Fitting a nanobody to a bacterial dehydratase

How does a protein grip a surface that is both greasy and charged? This site on a bacterial 3-hydroxyacyl-[acyl-carrier-protein] dehydratase puts aromatic rings beside acidic and basic side chains, on a few strands and their adjoining loops. A binder has to cover the rings without burying charges that have no partner. Every structure and binding outcome here comes from computational prediction, with nothing measured.

Target sequence: MTGPYPHPKTILPHAYPFLLIDRILDLDEGERIVCLKNVTINEEFFQGHFKDNPVMPGSLIIEAMAQTSGLMIMKEKSKIAYLGKIKDAKFRKMVVPGDQLIITSSLVDKFPPWYAFEVVASVANEIVSEAEITLSLSL

Starting nanobody: QVQLQESGGGLVEAGGSLRLSCLGSGLTVRDYIMGWFRQAPGKEREFVASILSDSDITNYADSVKGRFTISRDNAKNTVYLQMSSLKPEDTAVYYCAGKQYRKDDVWGQGTQVTVSS

In silico complex, binder last:
């Protein structure tokens, strides 16, 4: 991993509390990006998901994957990327407080303003989730 | 053999309306991201409008928002572009295109739209 990257809040239109990506770890522009989501005990969704059994909702893992993919194709906050399709989502292991999600998104197809990604999320170098995601970039 | 065929282009006065049609053959337009693109003489092809596969979610270029509407009729295997409040700068060849995940794009041959001032 090389060099500092801009903070995701400077690229994505998302804001607290819906901005999920903490850091860009690596970027090969137009091909591949790696991002970090720290999963902490203080996340508000753990209050309801689930009482006495905190587990990160699969739907929020998908949202983190979409934000990671958006960071690859967006340059500035002036545009919005809409989630257009989720395909073949798999949730292989539970994600719990204390985990660090490492999310790798690869651009596999494009038809601007649509972009398709293969996305893998890992904890401690083990795959916990994967999906195919399509984003539509607003103009 | 997979084909898209545009129709409905022509000459129209500024402020007028046209409806373009895009008929799919050898493909099911419901399963594709469908879009309209245009290319004016001496310019690069630009995005106009799109509709996602199996969805009513649409996207428009800022230059046509509020004036153009994309729609899909799955029973007729046809995509439409309703153009209203036409301007001379809308003059272009309009192309219908479709995309399916990990497949080659499909493009029509184009239909000319000319808006006179």
């Amino acid at each position: 991993m090389t060099g500092p990257y801009p903070h995701p809040k400077t690229i994505l239109p998302h804001a607290y509390p819906f901005l999920l990506i903490d850091r860009i770890l690596d970027l090969d522009e137009g091909e591949r990006i790696v991002c970090l989501k720290n999963v902490t005990i203080n996340e508000e969704f753990f209050q309801g998901h689930f009482k006495d059994n905190p587990v990160m909702p699969g739907s929020l893992i998908i949202e983190a994957m979409a934000q990671t993919s958006g960071l690859m194709i967006m340059k500035e906050k002036s545009k919005i990327a809409y989630l257009g399709k989720i395909k073949d989502a798999k949730f292989r292991k539970m994600v719990v407080p204390g985990d660090q999600l490492i999310i790798t998104s690869s651009l596999v197809d494009k038809f601007p303003p649509w972009y398709a990604f293969e996305v893998v999320a890992s904890v401690a170098n083990e795959i916990v989730s994967e999906a195919e995601i399509t984003l539509s970039l607003s103009l | 053999q997979v084909q898209l065929q545009e129709s409905g282009g022509g000459l129209v006065e500024a402020g007028g309306s046209l409806r373009l049609s895009c008929l799919g053959s050898g493909l099911t337009v419901r399963d594709y991201i469908m879009g309209w693109f245009r290319q004016a003489p001496g310019k690069e092809r630009e995005f106009v409008a799109s509709i996602l596969s199996d969805s009513d979610i649409t996207n428009y270029a800022d230059s046509v928002k509020g004036r153009f509407t994309i729609s899909r009729d799955n029973a007729k295997n046809t995509v439409y572009l309703q153009m209203s409040s036409l301007k001379p700068e809308d003059t272009a060849v309009y192309y219908c295109a479709g995309k399916q995940y990990r497949k080659d794009d499909v493009w029509g041959q184009g239909t000319q739209v000319t808006v006179s001032s």

Numbering runs sequentially along each chain, with no antibody scheme. Each mutant is made from the reference, the best design so far, and compared with it. The starting nanobody is the first reference.

1. Mutating framework-adjacent alanine 97 to tryptophan, at the base of CDR3, is predicted to impair binding. Alanine's methyl group rests against target Phe111, whereas the mutant has no reliable placement on the target. There is probably too little room for an indole ring.

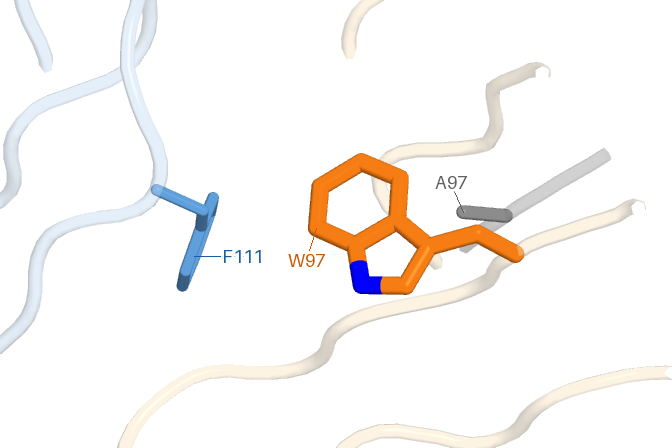
Alanine 97 to tryptophan beside target Phe111, with the old side chain gray, the new one orange and the target blue. Only one of the repeated predictions is pictured each time, with dashes for its possible hydrogen bonds; a bond that most other predictions lack is treated as absent in the text.

2. Arginine 102 to threonine, in CDR3, is also predicted to impair binding. The arginine forms a salt bridge with target Glu118, and its backbone hydrogen-bonds to target Asp109. Short, neutral threonine cannot supply that charge pair, which may be why the modelled complex becomes uncertain.

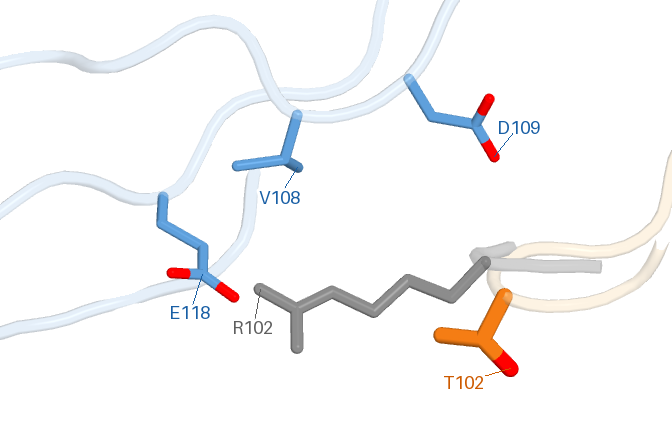
Arginine 102 to threonine, with target Val108, Asp109 and Glu118.

3. Changing arginine 30 to asparagine in CDR1 leaves predicted binding about the same. Neither side chain keeps a lasting contact with the target, and the reference stays.

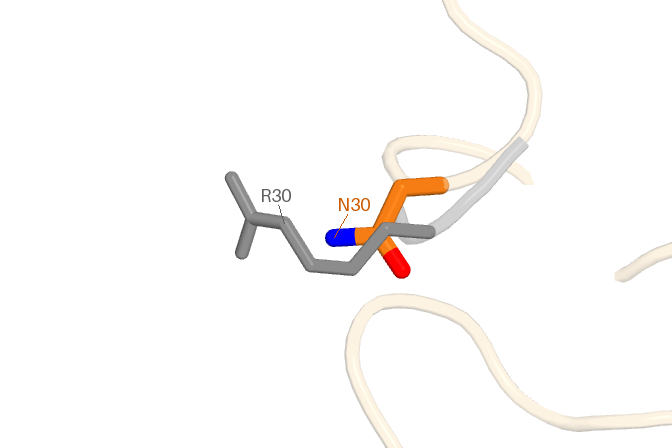
Arginine 30 to asparagine, with no target residue near enough to draw.

4. Two CDR2 mutations, serine 50 to glycine and leucine 52 to isoleucine, are together predicted to improve binding. The old residues both lie against target Trp114, with leucine also meeting Gly84; the new ones only graze Trp114. The nanobody's framework Phe47 now reaches that ring, so the pair may let it settle differently. This becomes the reference.

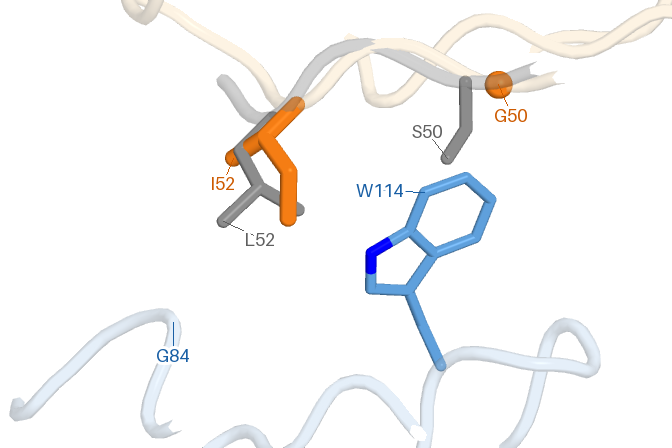
Serine 50 to glycine and leucine 52 to isoleucine, with target Gly84 and Trp114.

5. Lysine 99 to isoleucine, glutamine 100 to leucine and tyrosine 101 to lysine, all in CDR3, are predicted to impair binding severely. In the reference, Lys99 pairs with target Asp109 and leans on Phe111, while Gln100 just brushes Asp109. Tyr101 covers target Val108 and Ala116 and hydrogen-bonds to Glu132. The mutant finds no dependable fit, and the loss cannot be assigned to one mutation.

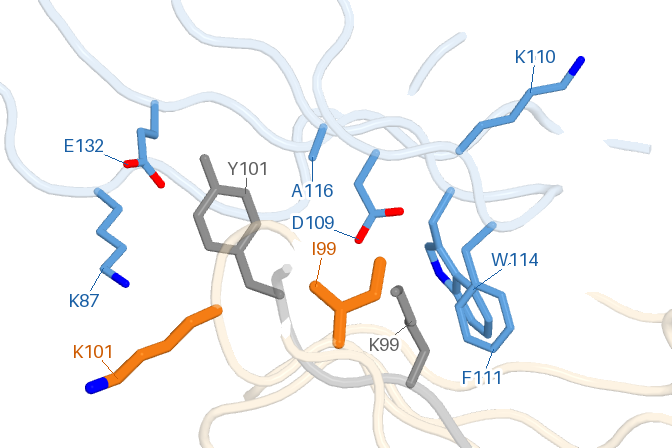
Lysine 99 to isoleucine and tyrosine 101 to lysine, with target residues including Asp109, Phe111 and Glu132.

6. With glycine 50 to leucine, asparagine 59 to glutamate and tyrosine 101 to glutamine, predicted binding is essentially unchanged. Leu50 gains target Pro113, but Glu59, in CDR2, trades hydrogen bonds to target Ser136 and the Leu137 backbone for glancing contacts. Gln101 meets target Trp114 and Ala116 without tyrosine's bond to Glu132, and the nanobody's Phe47 leaves Trp114. Gains and losses may cancel; the reference stays.

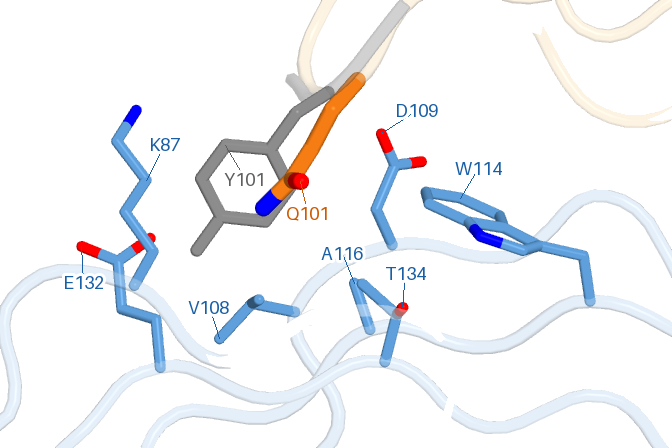
Tyrosine 101 to glutamine, with target residues including Trp114, Ala116 and Glu132.

7. Combining glycine 50 to proline, isoleucine 52 to leucine and CDR3's lysine 103 to threonine is predicted to impair binding. Leu52 regains target Trp114, Pro50 loses glycine's faint contact with it, and position 103 still only skims target Asp109. The contacts offer no clear explanation, though proline might strain the CDR2 backbone.

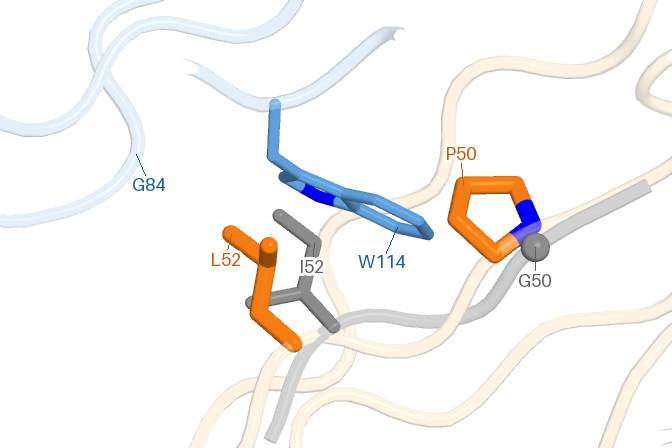
Glycine 50 to proline and isoleucine 52 to leucine, with target Gly84 and Trp114.

8. Aspartate 105 to tyrosine, in CDR3, is predicted to impair binding greatly. The aspartate sits against target Phe111, and with tyrosine there is no convincing bound arrangement. As at position 97, a large ring may crowd the space around Phe111.

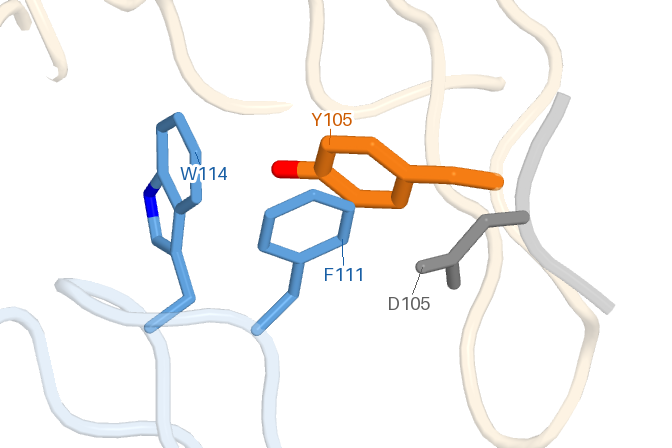
Aspartate 105 to tyrosine, with target Phe111 and Trp114.

9. Replacing tyrosine 101 with tryptophan is predicted to improve binding greatly. Tyrosine touches target Val108, Ala116 and Glu132; tryptophan spreads across Asp109, Lys110, Phe111, Trp114, Tyr115 and Ala116, and hydrogen-bonds to Thr134. The nanobody's Arg102 also gains a salt bridge with target Glu132. The broad indole seems to fill this surface while leaving that acid available to arginine. This mutant is the new reference.

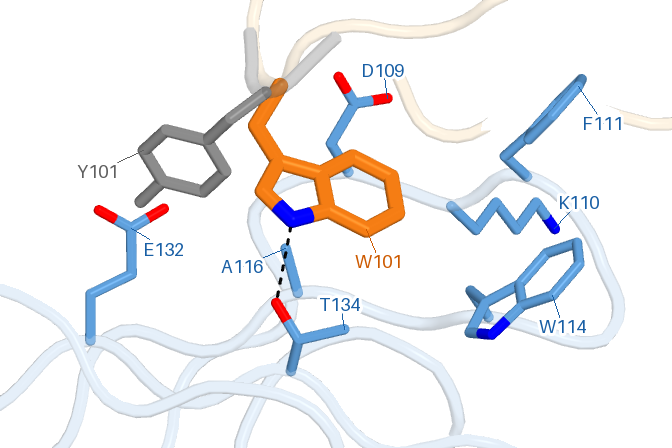
Tyrosine 101 to tryptophan, with target residues including Phe111, Trp114, Ala116 and Thr134.

10. Tryptophan 101 to tyrosine, paired with aspartate 105 to phenylalanine, is predicted to impair binding sharply. The mutant cannot be placed with confidence. It gives up the indole's broad footprint and again puts a ring beside target Phe111; mutants 8 and 9 suggest that either could be costly.

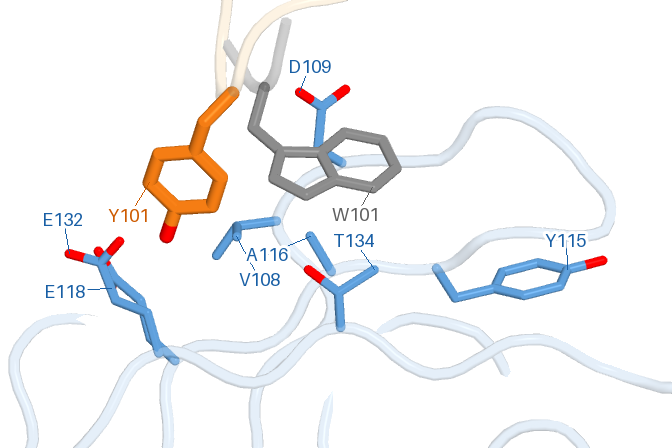
Tryptophan 101 to tyrosine, with target residues including Tyr115, Ala116, Glu132 and Thr134.

11. Glycine 50 to valine plus arginine 102 to phenylalanine is predicted to impair binding heavily. No trustworthy complex emerges. Glycine hardly meets target Trp114, whereas arginine pairs with both Glu118 and Glu132. Losing those salt bridges is the likelier cause, although valine is not tested alone.

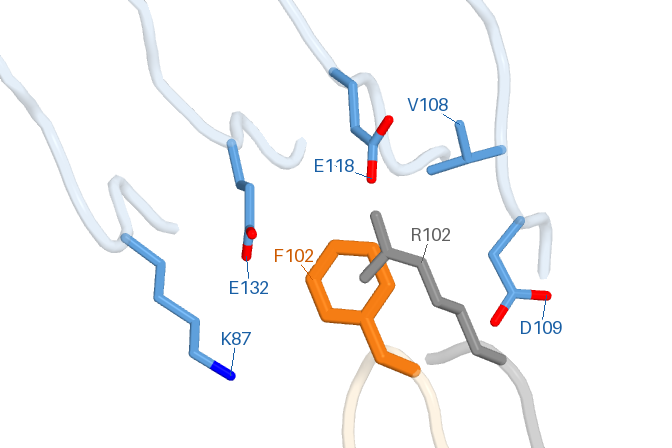
Arginine 102 to phenylalanine, with target residues including Asp109, Glu118 and Glu132.

12. On its own, tryptophan 101 to glutamine is predicted to impair binding substantially. Glutamine touches target Val108 and Asp109 and hydrogen-bonds to Glu132, but abandons Phe111, Trp114 and Thr134. The nanobody's Asp105 also loses Phe111. A new polar bond apparently cannot replace so much covered surface.

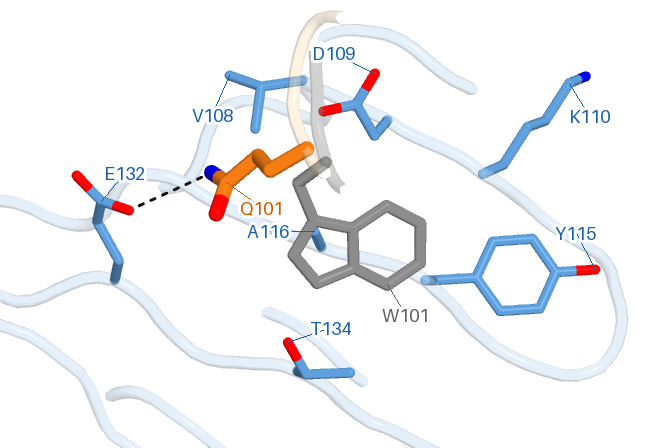
Tryptophan 101 to glutamine, with target residues including Val108, Asp109 and Glu132.

13. Tryptophan 101 to methionine is predicted to impair binding, though less drastically. Methionine keeps target Asp109, Trp114, Tyr115 and Ala116 but misses Lys110, Phe111 and Thr134, and the nanobody's Ser53 loses its hydrogen bond to target Lys85. A flexible nonpolar chain seems to do only part of the indole's job.

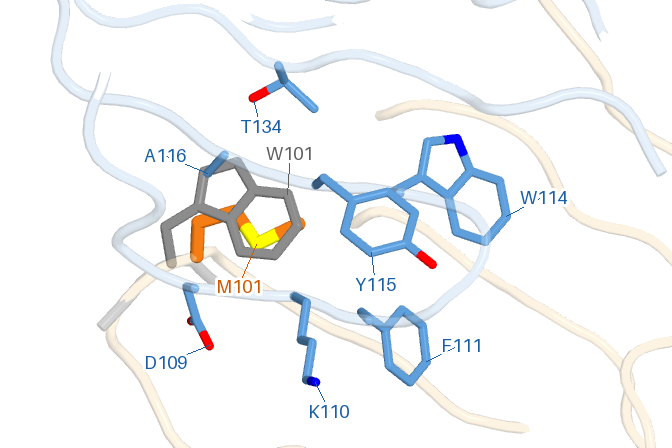
Tryptophan 101 to methionine, with target residues including Asp109, Trp114, Tyr115 and Ala116.

14. Together, isoleucine 52 to threonine, CDR3's glycine 98 to isoleucine and arginine 102 to leucine are predicted to impair binding severely. The binding arrangement becomes doubtful. In the reference, Ile52 meets target Gly84, Gly98 grazes Phe111 and Arg102 holds Glu118 and Glu132. Lost charge pairing and added bulk near Phe111 could both contribute.

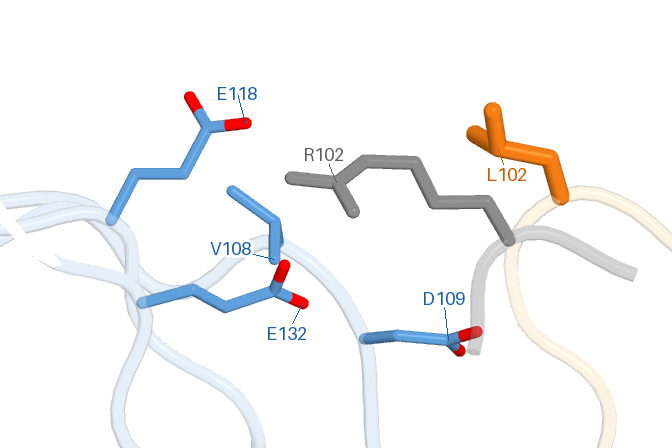
Arginine 102 to leucine, laid onto the reference's pose, with target Val108, Asp109, Glu118 and Glu132.

15. Isoleucine 52 to valine with arginine 102 to alanine is predicted to impair binding. Position 52 shifts from target Gly84 to Trp114, and the nanobody's Ser53 lets go of target Lys85. Ala102 keeps the backbone bond to target Asp109 but neither salt bridge, suggesting that arginine's side chain matters in its own right.

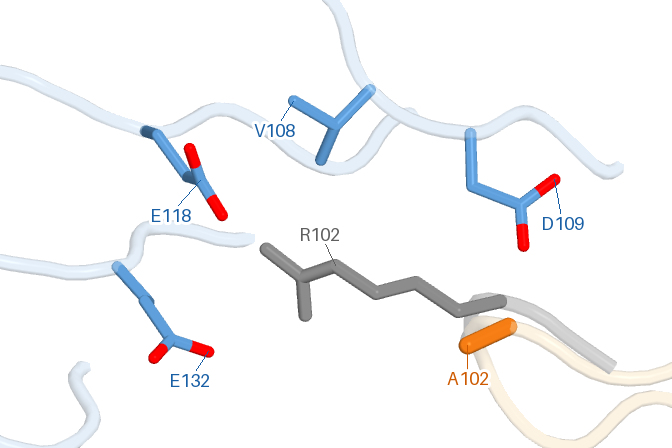
Arginine 102 to alanine, with target Val108, Asp109, Glu118 and Glu132.

16. Serine 53 to aspartate and asparagine 59 to leucine in CDR2, joined by aspartate 105 to threonine, are predicted to improve binding. Asp53 turns a hydrogen bond with target Lys85 into a salt bridge. Leu59 swaps a bond to target Ser136 for nonpolar contact with Pro113 and Trp114, while Thr105 stays against Phe111 without a charge. Each is chemically plausible, but none is isolated. All three are carried forward.

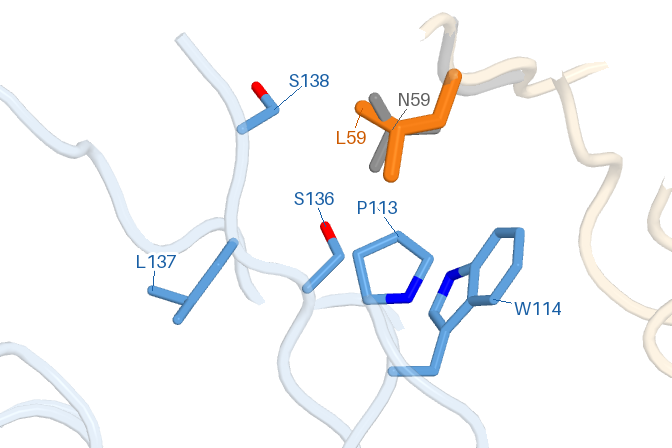
Asparagine 59 to leucine, with target residues including Pro113, Trp114 and Ser136.

The best design overall is mutant 16, carrying Gly50, Ile52, Asp53, Leu59, Trp101 and Thr105. Its interface is modelled with confidence, and it is predicted to bind far better than the starting nanobody.

Final nanobody: QVQLQESGGGLVEAGGSLRLSCLGSGLTVRDYIMGWFRQAPGKEREFVAGIIDDSDITLYADSVKGRFTISRDNAKNTVYLQMSSLKPEDTAVYYCAGKQWRKDTVWGQGTQVTVSS

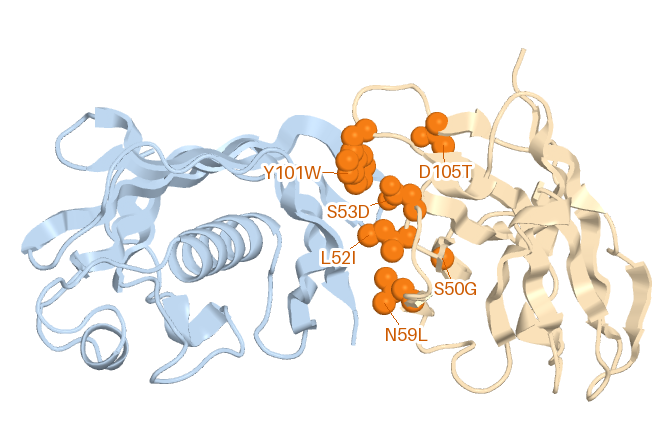
The whole final complex, with the target pale blue, the nanobody pale orange and its mutated side chains as orange spheres.

What does this target want? The predictions favor nonpolar cover for its Phe111, Pro113 and Trp114, supplied by the nanobody's Ile33, Phe37, Phe47 and Leu59, and especially by tryptophan at 101, which also bonds to target Thr134. Around that patch they favor matched charges: Lys99 for target Asp109, Arg102 for target Glu118 and Glu132, and, more tentatively, Asp53 for target Lys85. Glycine 50 and isoleucine 52 are favored as a pair, and nanobody positions 97 and 105 appear to need compact side chains. The changes to avoid are large rings at those two positions, a smaller residue in place of Trp101, and the loss of Arg102.